Redesigning a helical minibinder against a Kineosporia MarR regulator

The binder covered a leucine-rich helical surface, bordered by loops and charged side chains, on a MarR family winged helix-turn-helix transcriptional regulator from Kineosporia. All structures and outcomes here were computed, and none was measured in an experiment.

Target sequence: MDEWPGSDTGRAPAPVRGSFLLERVYADSARDLGIPPRQGVLLCVLTPGPLELSRLGTVLRVAEPVLTGLVEAAEASRHVTRTTDPAGTHTGTVTVVLTSIGASIAQEFYDETCARIDALTYGLSISERTALAALLGRFMVGRHRPRPVTHLHAGTRSGSGPRPHNTPTPPAQSA

Starting binder, 74 residues: MSKKKKKKIKKEIKKLEEDMELILEEMEKVVEMLEEKGDEMSDEEIEKYEERFSKLLDLFMMLVEMRRRAEKQM

Here is the predicted structure of the unmutated complex.
């Protein structure tokens, strides 16, 4: 009667099944940490540094209502804060920033995710599992270069190297 | 199962492993590009690299499954 479209010996494209496995890994890691499934990825993309809300939505590829809900939930849990950029003087640009608690959770989520990927790839040699886990970890964190948030005030800044800029509207600066 | 059939399956597995290594190398190139030049890329360029990485990962996992099935035949 009904033929399963992927019934030819599990020939359902492995790409589709591979993507499902990664989503499962993220969901399981988030559950162990007591956070919503998509919050772990949100915190990880913020690990390199703050992001404007619009750019965060682009990186996460989620619709605006979903993004707002994710950020509000993370803020309610004290994992992120939202800052308006008064130094920009022209826009109400919103930047999302990890708290220290959020950064700790992000690190735990990253570590747990890498460990789960290792466990899920038991059909791979040790070297293959190690290489894949490293690439996935780097991809997850390195998909987005942090933009420095320009010094809040000339006096608080850094004689240190370049200051990343998220966008043209960094938080609180004296320019 | 004959010795000839086992030898053919082992050759198939070796080829799958070679292809898997090539895919890992391509995945590393994508990550290196994002790490090295991500700050200079437009959002559209980043999206293209992310899409390429996802497709390479899916292909890699497909080859893992094919190897697993070939190993079961031995």
């Amino acid at each position: 009667m009904d033929e399963w479209p992927g019934s030819d010996t599990g020939r359902a494209p492995a790409p589709v099944r591979g993507s499902f496995l990664l989503e499962r890994v993220y969901a399981d890691s988030a559950r162990d940490l007591g956070i919503p499934p998509r919050q772990g990825v949100l915190l990880c993309v913020l690990t390199p540094g703050p992001l404007e809300l619009s750019r965060l939505g682009t990186v996460l590829r989620v619709a605006e209502p979903v993004l707002t809900g994710l950020v509000e939930a993370a803020e309610a849990s004290r994992h992120v804060t939202r800052t308006t950029d008064p130094a920009g003087t022209h826009t109400g640009t919103v930047t999302v920033v990890l708290t220290s608690i959020g950064a700790s959770i992000a690190q735990e989520f990253y570590d747990e995710t890498c460990a789960r990927i290792d466990a899920l790839t038991y059909g791979l040699s040790i070297s293959e599992r190690t290489a894949l886990a490293a690439l996935l970890g780097r991809f997850m964190v390195g998909r987005h270069r942090p933009r420095p948030v320009t010094h809040l005030h000339a006096g608080t800044r850094s004689g240190s190297g370049p200051r990343p800029h998220n966008t043209p509207t960094p938080p609180a600066q004296s320019a | 199962m004959s010795k000839k059939k086992k030898k053919k399956i082992k050759k198939e597995i070796k080829k799958l492993e070679e292809d898997m290594e090539l895919i890992l190398e391509e995945m590393e190139k994508v990550v290196e590009m994002l790490e090295e030049k991500g700050d200079e890329m437009s959002d559209e360029e980043i999206e293209k690299y992310e899409e390429r990485f996802s497709k390479l990962l899916d292909l890699f996992m497909m080859l893992v499954e094919m190897r697993r099935r070939a190993e079961k035949q031995m």

On the binder's helix 2, Phe53, Leu57, Phe60, Met61 and Val64 lay against target leucines, while Glu50 paired with target Arg61. On helix 1, Glu28 and Glu35 formed salt bridges with target Arg138. Each round edited the best design so far, called the template.

1. Lysine in place of Ser54, valine in place of Met61 and alanine in place of Val64, all on helix 2, gave a better predicted binder and a new template. Where serine had no stable partner, Lys54 lay against target Phe20 and Phe139 and paired with Glu23, a setting suited to its long, charge-tipped chain. The binder repositioned, and both smaller residues reached target Thr121. No edit could be credited alone.

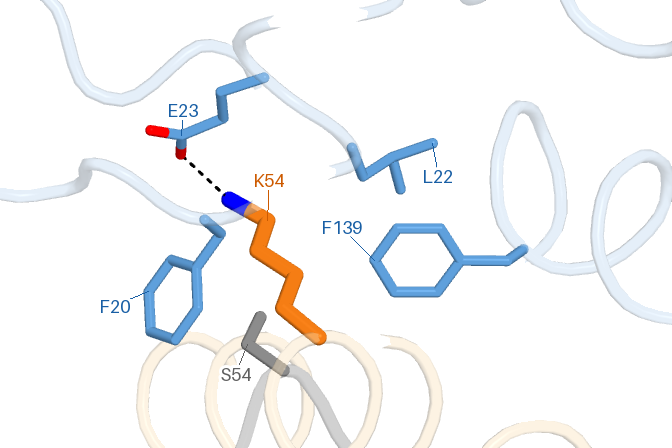
Lysine in place of Ser54, with the old side chain gray, the new orange, and target Phe20, Leu22, Glu23 and Phe139 blue. Throughout, dashed lines are the polar contacts of just the one model drawn; the discussion ignores those that don't recur across predictions.

2. Tyrosine in place of Asp39, alanine in place of Asp58 and valine in place of Arg68 made a poorer predicted binder, so the template stood. On helix 1, position 39 moved from target Arg145 to Arg147. On helix 2, Ala58 could not keep aspartate's hydrogen bond to the backbone of target Leu21, and Val68 lost target Tyr122. Either loss may have mattered.

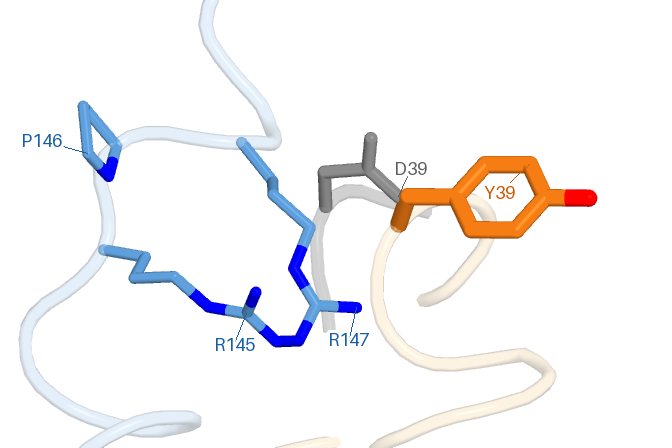
Tyrosine in place of Asp39, beside target Arg145, Pro146 and Arg147.

3. With glutamine in place of Glu50 and glutamate in place of Asp58, the design was a poorer predicted binder and was dropped. Neutral Gln50 gave up salt bridges to target Arg61 and Arg143. Glu58 kept its charge but lost the bond to target Leu21, suggesting that this bond depended on aspartate's length. Contacts with target Phe20 also fell away.

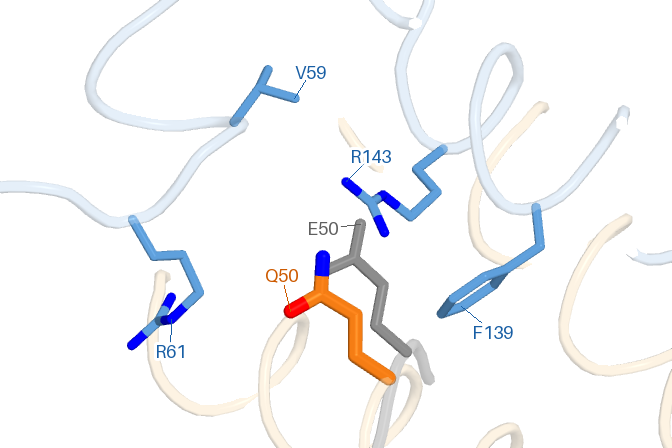
Glutamine in place of Glu50, with target Arg61, Phe139 and Arg143.

4. Histidine in place of Met20, tryptophan in place of Glu28 and glutamine in place of Glu32, all on helix 1, yielded a poorer predicted binder, which was set aside. His20 settled against target Leu124 and Trp28 against Ala134 and Leu135, but positions 28 and 32 lost target Arg138. The binder moved and helix 2 lost contacts with target Phe20, perhaps outweighing the gains.

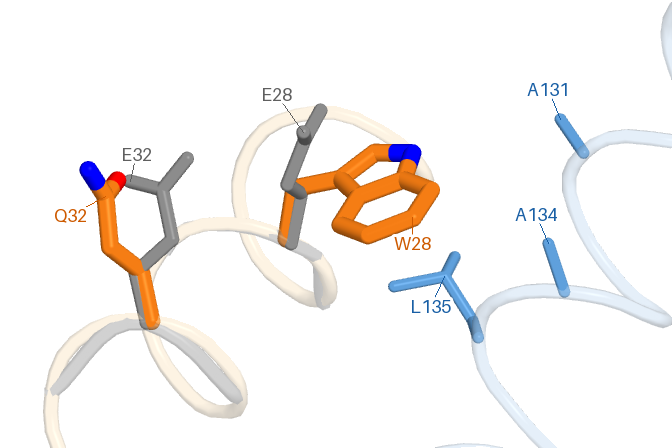
Tryptophan in place of Glu28 and glutamine in place of Glu32 near target Ala134 and Leu135, with the old binder overlaid on the new pose.

5. Glutamine in place of Glu28 and aspartate in place of Glu47 produced a far better predicted binder, which became the template. On helix 2, the shorter Asp47 turned a simple contact with target Arg61 into a salt bridge. Gln28 kept target Leu135 but surrendered the bridge to Arg138. Elsewhere, binder Asp39 paired with target Arg55, and binder Leu57 reached target Ile117. The new charge pairs plausibly helped, though neither edit was tested alone.

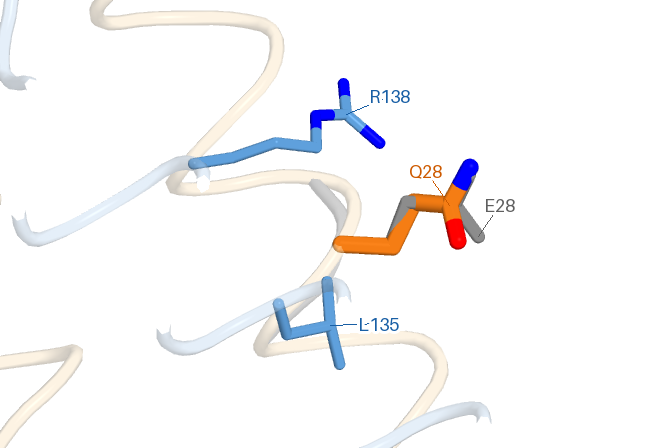
Glutamine in place of Glu28 near target Leu135 and Arg138, with the old binder overlaid on the new pose.

6. Leucine in place of Val31, glutamate in place of Asp47 and arginine in place of Glu51 gave a far poorer predicted binder and were discarded. Leu31, on helix 1, spread from target Arg138 onto Leu135 and Phe139, and position 51 kept target Phe20. Glu47, however, lost the salt bridge to target Arg61, supporting the idea that the shorter acid fitted better.

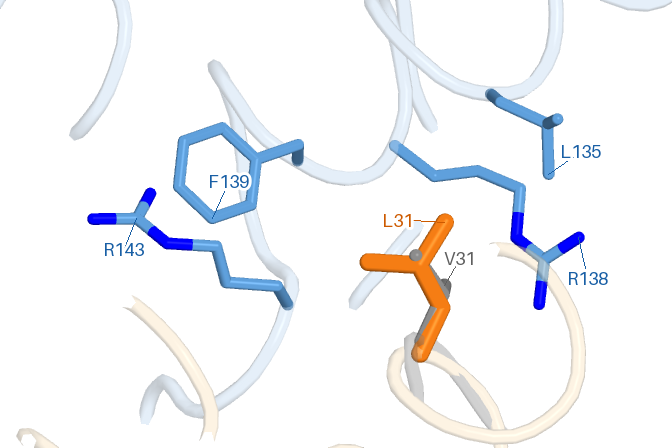
Leucine in place of Val31 near target Leu135, Arg138 and Phe139, with the old binder overlaid on the new pose.

7. Asparagine in place of Asp39, alanine in place of Phe53 and glutamate in place of Leu59 made a far poorer predicted binder, leaving the template unchanged. The variant could not be placed reliably, so only the old contacts offered clues. Phe53 had covered target Leu135, Leu136 and Phe139, which alanine's methyl group could hardly do, and Asp39 had paired with target Arg55 and Arg145.

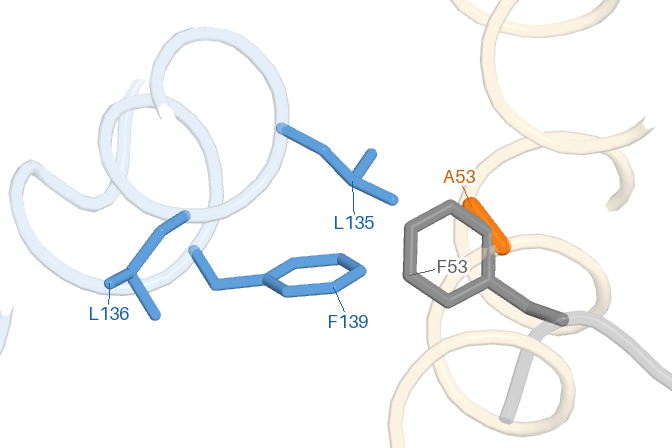
Alanine in place of Phe53, with target Leu135, Leu136 and Phe139.

8. Phenylalanine in place of Asp19, aspartate in place of Glu51 and tryptophan in place of Met66 resulted in a far poorer predicted binder and were not kept. Phe19 found no lasting partner, while Trp66 met target Pro5. As the binder shifted, its positions 51, 54 and 55 all left target Phe20, a possible source of the decline.

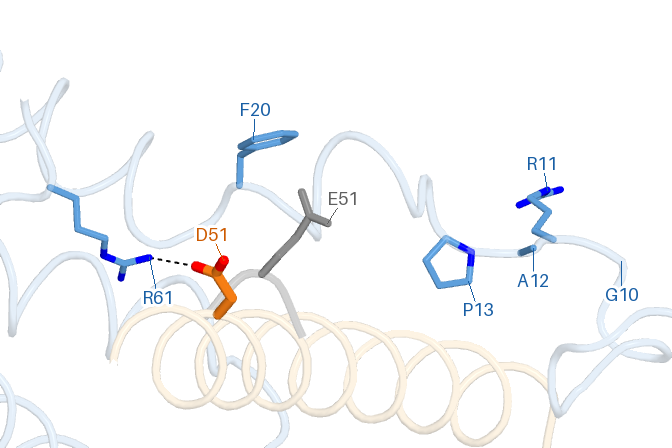
Aspartate in place of Glu51, with target Arg11, Phe20 and Arg61.

9. With glycine in place of Asp19, leucine in place of Ile23 and glutamate in place of Leu63, the design was a far poorer predicted binder and was dropped. None of these positions held the target consistently before or after, so their contacts did not explain the result. The binder moved, and its Val61 lost target Leu120. Glycine may also have destabilized helix 1.

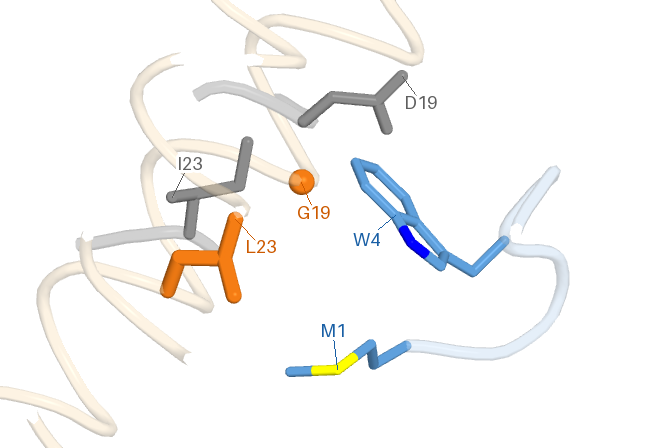
Glycine in place of Asp19 and leucine in place of Ile23, with target Met1 and Trp4.

10. Glutamate in place of Gln28, leucine in place of Val31 and leucine in place of Phe60 gave a better predicted binder, carried forward as the template. Glu28 regained its bridge to target Arg138, Leu31 added target Leu135 and Phe139, and Leu60 exchanged target Leu124 for Thr121 while keeping Leu132. The binder resettled, bringing its Met20 onto target Leu124. Leu31 had made the same contacts in round 6, so the accompanying edits evidently mattered.

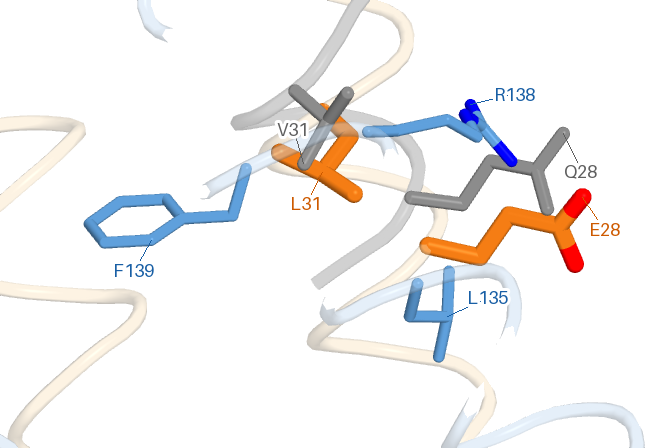
Leucine in place of Val31 and glutamate in place of Gln28, with target Leu135, Arg138 and Phe139.

11. Glutamate in place of Asp47, phenylalanine in place of Leu57 and isoleucine in place of Arg68 yielded a poorer predicted binder, and the template stayed. Phe57 added target Leu21, Thr121 and Leu132, but Glu47 lost salt bridges to target Arg61 and Arg145, and Ile68 slid from target Tyr122 to Gly123. Broader hydrophobic contact apparently did not compensate.

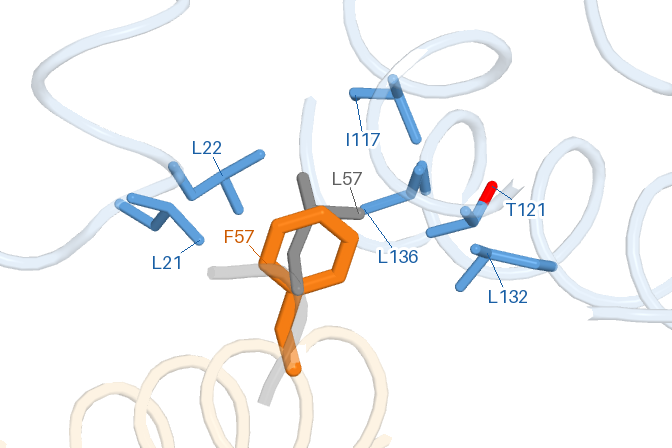
Phenylalanine in place of Leu57, among target Leu21, Leu22, Ile117, Thr121 and Leu132.

12. Valine in place of Leu34 and aspartate in place of Glu35 made a far poorer predicted binder and were discarded. Both edits shortened helix 1 side chains while preserving their chemistry. Val34 met target Arg143 instead of His144, and Asp35 lost the bridge to target Arg138, only grazing Arg145. Reach seemed to matter here.

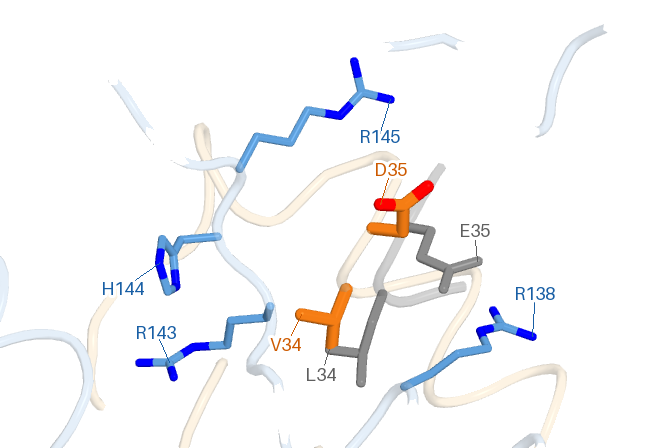
Aspartate in place of Glu35 and valine in place of Leu34, with target Arg138, Arg143, His144 and Arg145.

13. Aspartate in place of Glu28 and phenylalanine in place of Leu57 produced a far poorer predicted binder, which was set aside. Asp28 retained target Leu135 and Arg138, and Phe57 added target Leu21 and Leu132, so local contacts did not explain the drop. The ring may have displaced the binder, whose Leu34 left target His144 and whose Asp43 lost a backbone hydrogen bond with target Arg145.

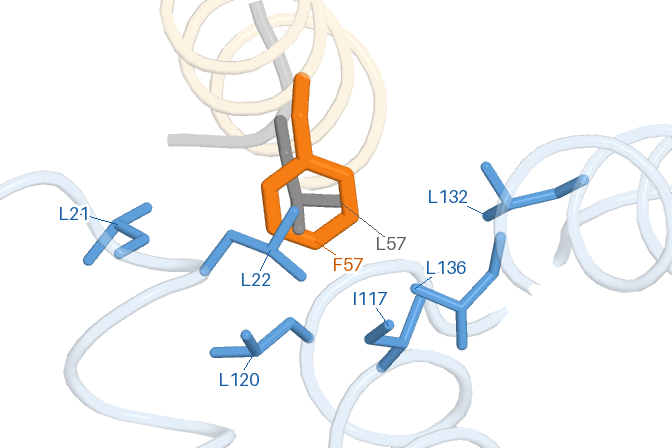
Phenylalanine in place of Leu57, with target Leu21, Leu22, Ile117 and Leu132.

14. With valine in place of Glu51 and valine in place of Ala64, the design was a far poorer predicted binder and was not kept. Val51 lost target Phe20, while Val64 kept target Thr121 but traded Tyr122 for Leu124. Binder Asp43, Asp47 and Glu50 also lost polar links to target Arg145, suggesting effects along helix 2.

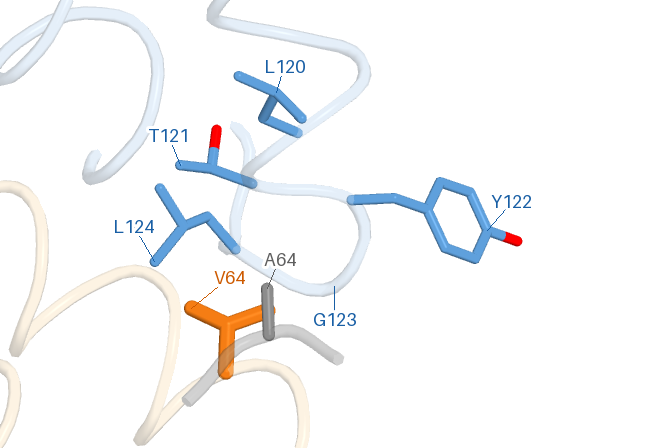
Valine in place of Ala64, beside target Thr121, Tyr122 and Leu124.

15. Isoleucine in place of Val61 and glutamate in place of Ala64 gave a far poorer predicted binder, so the template stood. No trustworthy arrangement of the complex emerged. Val61 had nestled against target Leu21 and Leu120, and Ala64 against target Thr121 and Tyr122, where added bulk or charge may not have fitted.

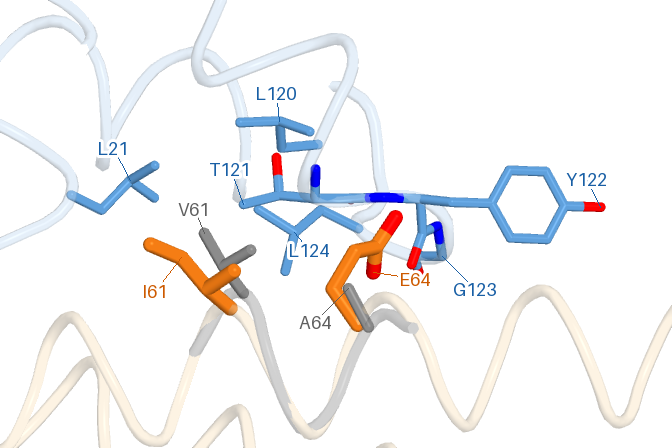
Isoleucine in place of Val61 and glutamate in place of Ala64, overlaid on the template's pose near target Leu21, Leu120, Thr121 and Tyr122.

16. Glycine in place of Asp43, asparagine in place of Glu51 and phenylalanine in place of Leu57, all on helix 2, made a far poorer predicted binder and were dropped. Gly43 lost the hydrogen bond and salt bridge with target Arg145, while Asn51 kept target Phe20. Phe57 spread across the target's leucines, yet, as in every round with this ring, the binder moved and its Leu34 left target His144.

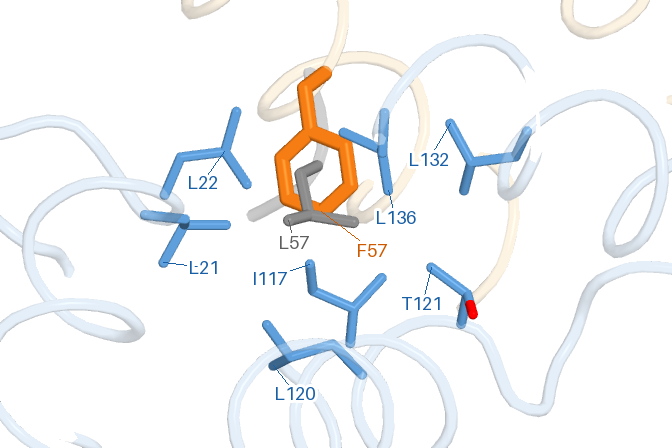
Phenylalanine in place of Leu57, among target Leu21, Leu22, Ile117, Leu132 and Leu136.

17. Glutamine in place of Glu50, leucine in place of Ala64 and glutamine in place of Glu71 yielded a far poorer predicted binder, which was discarded. Its position on the target was too uncertain to interpret. Glu71 had only brushed target Tyr122, so likelier causes were crowding at position 64 or removal of the charge that paired Glu50 with target Arg61 and Arg145.

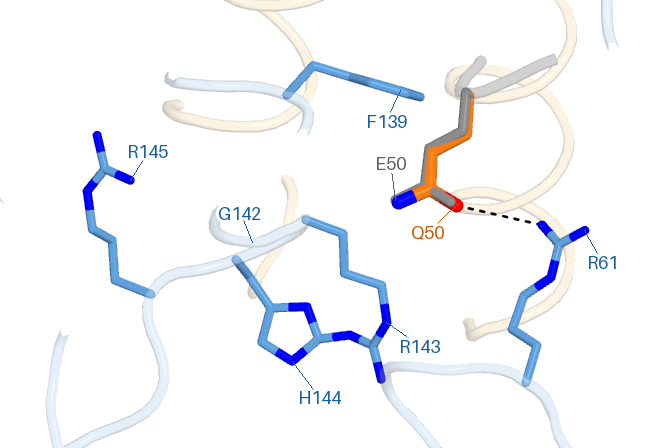
Glutamine in place of Glu50, with target Arg61, Phe139 and Arg145.

The best design overall came from round 10 and was a far better predicted binder than the start, with a confidently modelled interface. It carried Leu31, Asp47, Lys54, Leu60, Val61 and Ala64, while position 28 had returned to glutamate.

Final sequence: MSKKKKKKIKKEIKKLEEDMELILEEMEKVLEMLEEKGDEMSDEEIDKYEERFKKLLDLLVMLAEMRRRAEKQM

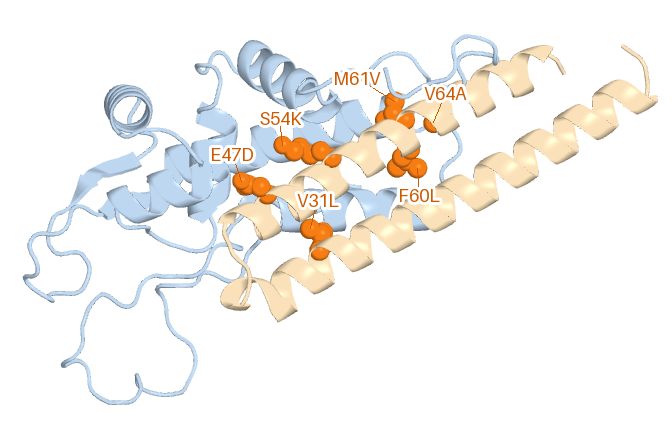
The final complex, with the target pale blue, the binder pale orange and side chains that differ from the start as orange spheres.

The predictions favored a hydrophobic center of well-matched sizes: binder Leu31 and Phe53 over target Leu135 and Phe139, Leu57 against target Leu22 and Ile117, and Leu60, Val61 and a small Ala64 along target Leu120 to Tyr122. Around it, they favored acids facing arginines, with binder Glu28 and Glu35 at target Arg138, and Asp43, Asp47 and Glu50 at the patch formed by target Arg61 and Arg145. Binder Glu51, Lys54 and Asp58 held the target stretch from Phe20 to Glu23.

The predictions disfavored designs with phenylalanine at binder position 57, anything larger than alanine at 64, glutamate at 47, neutral glutamine at 50, or shortened side chains at 34, 35 and 53. Because edits always came in groups, each preference remained an inference. Across the rounds, extra contact at one position seldom paid when the binder lost its hold around target Phe20 or Arg145.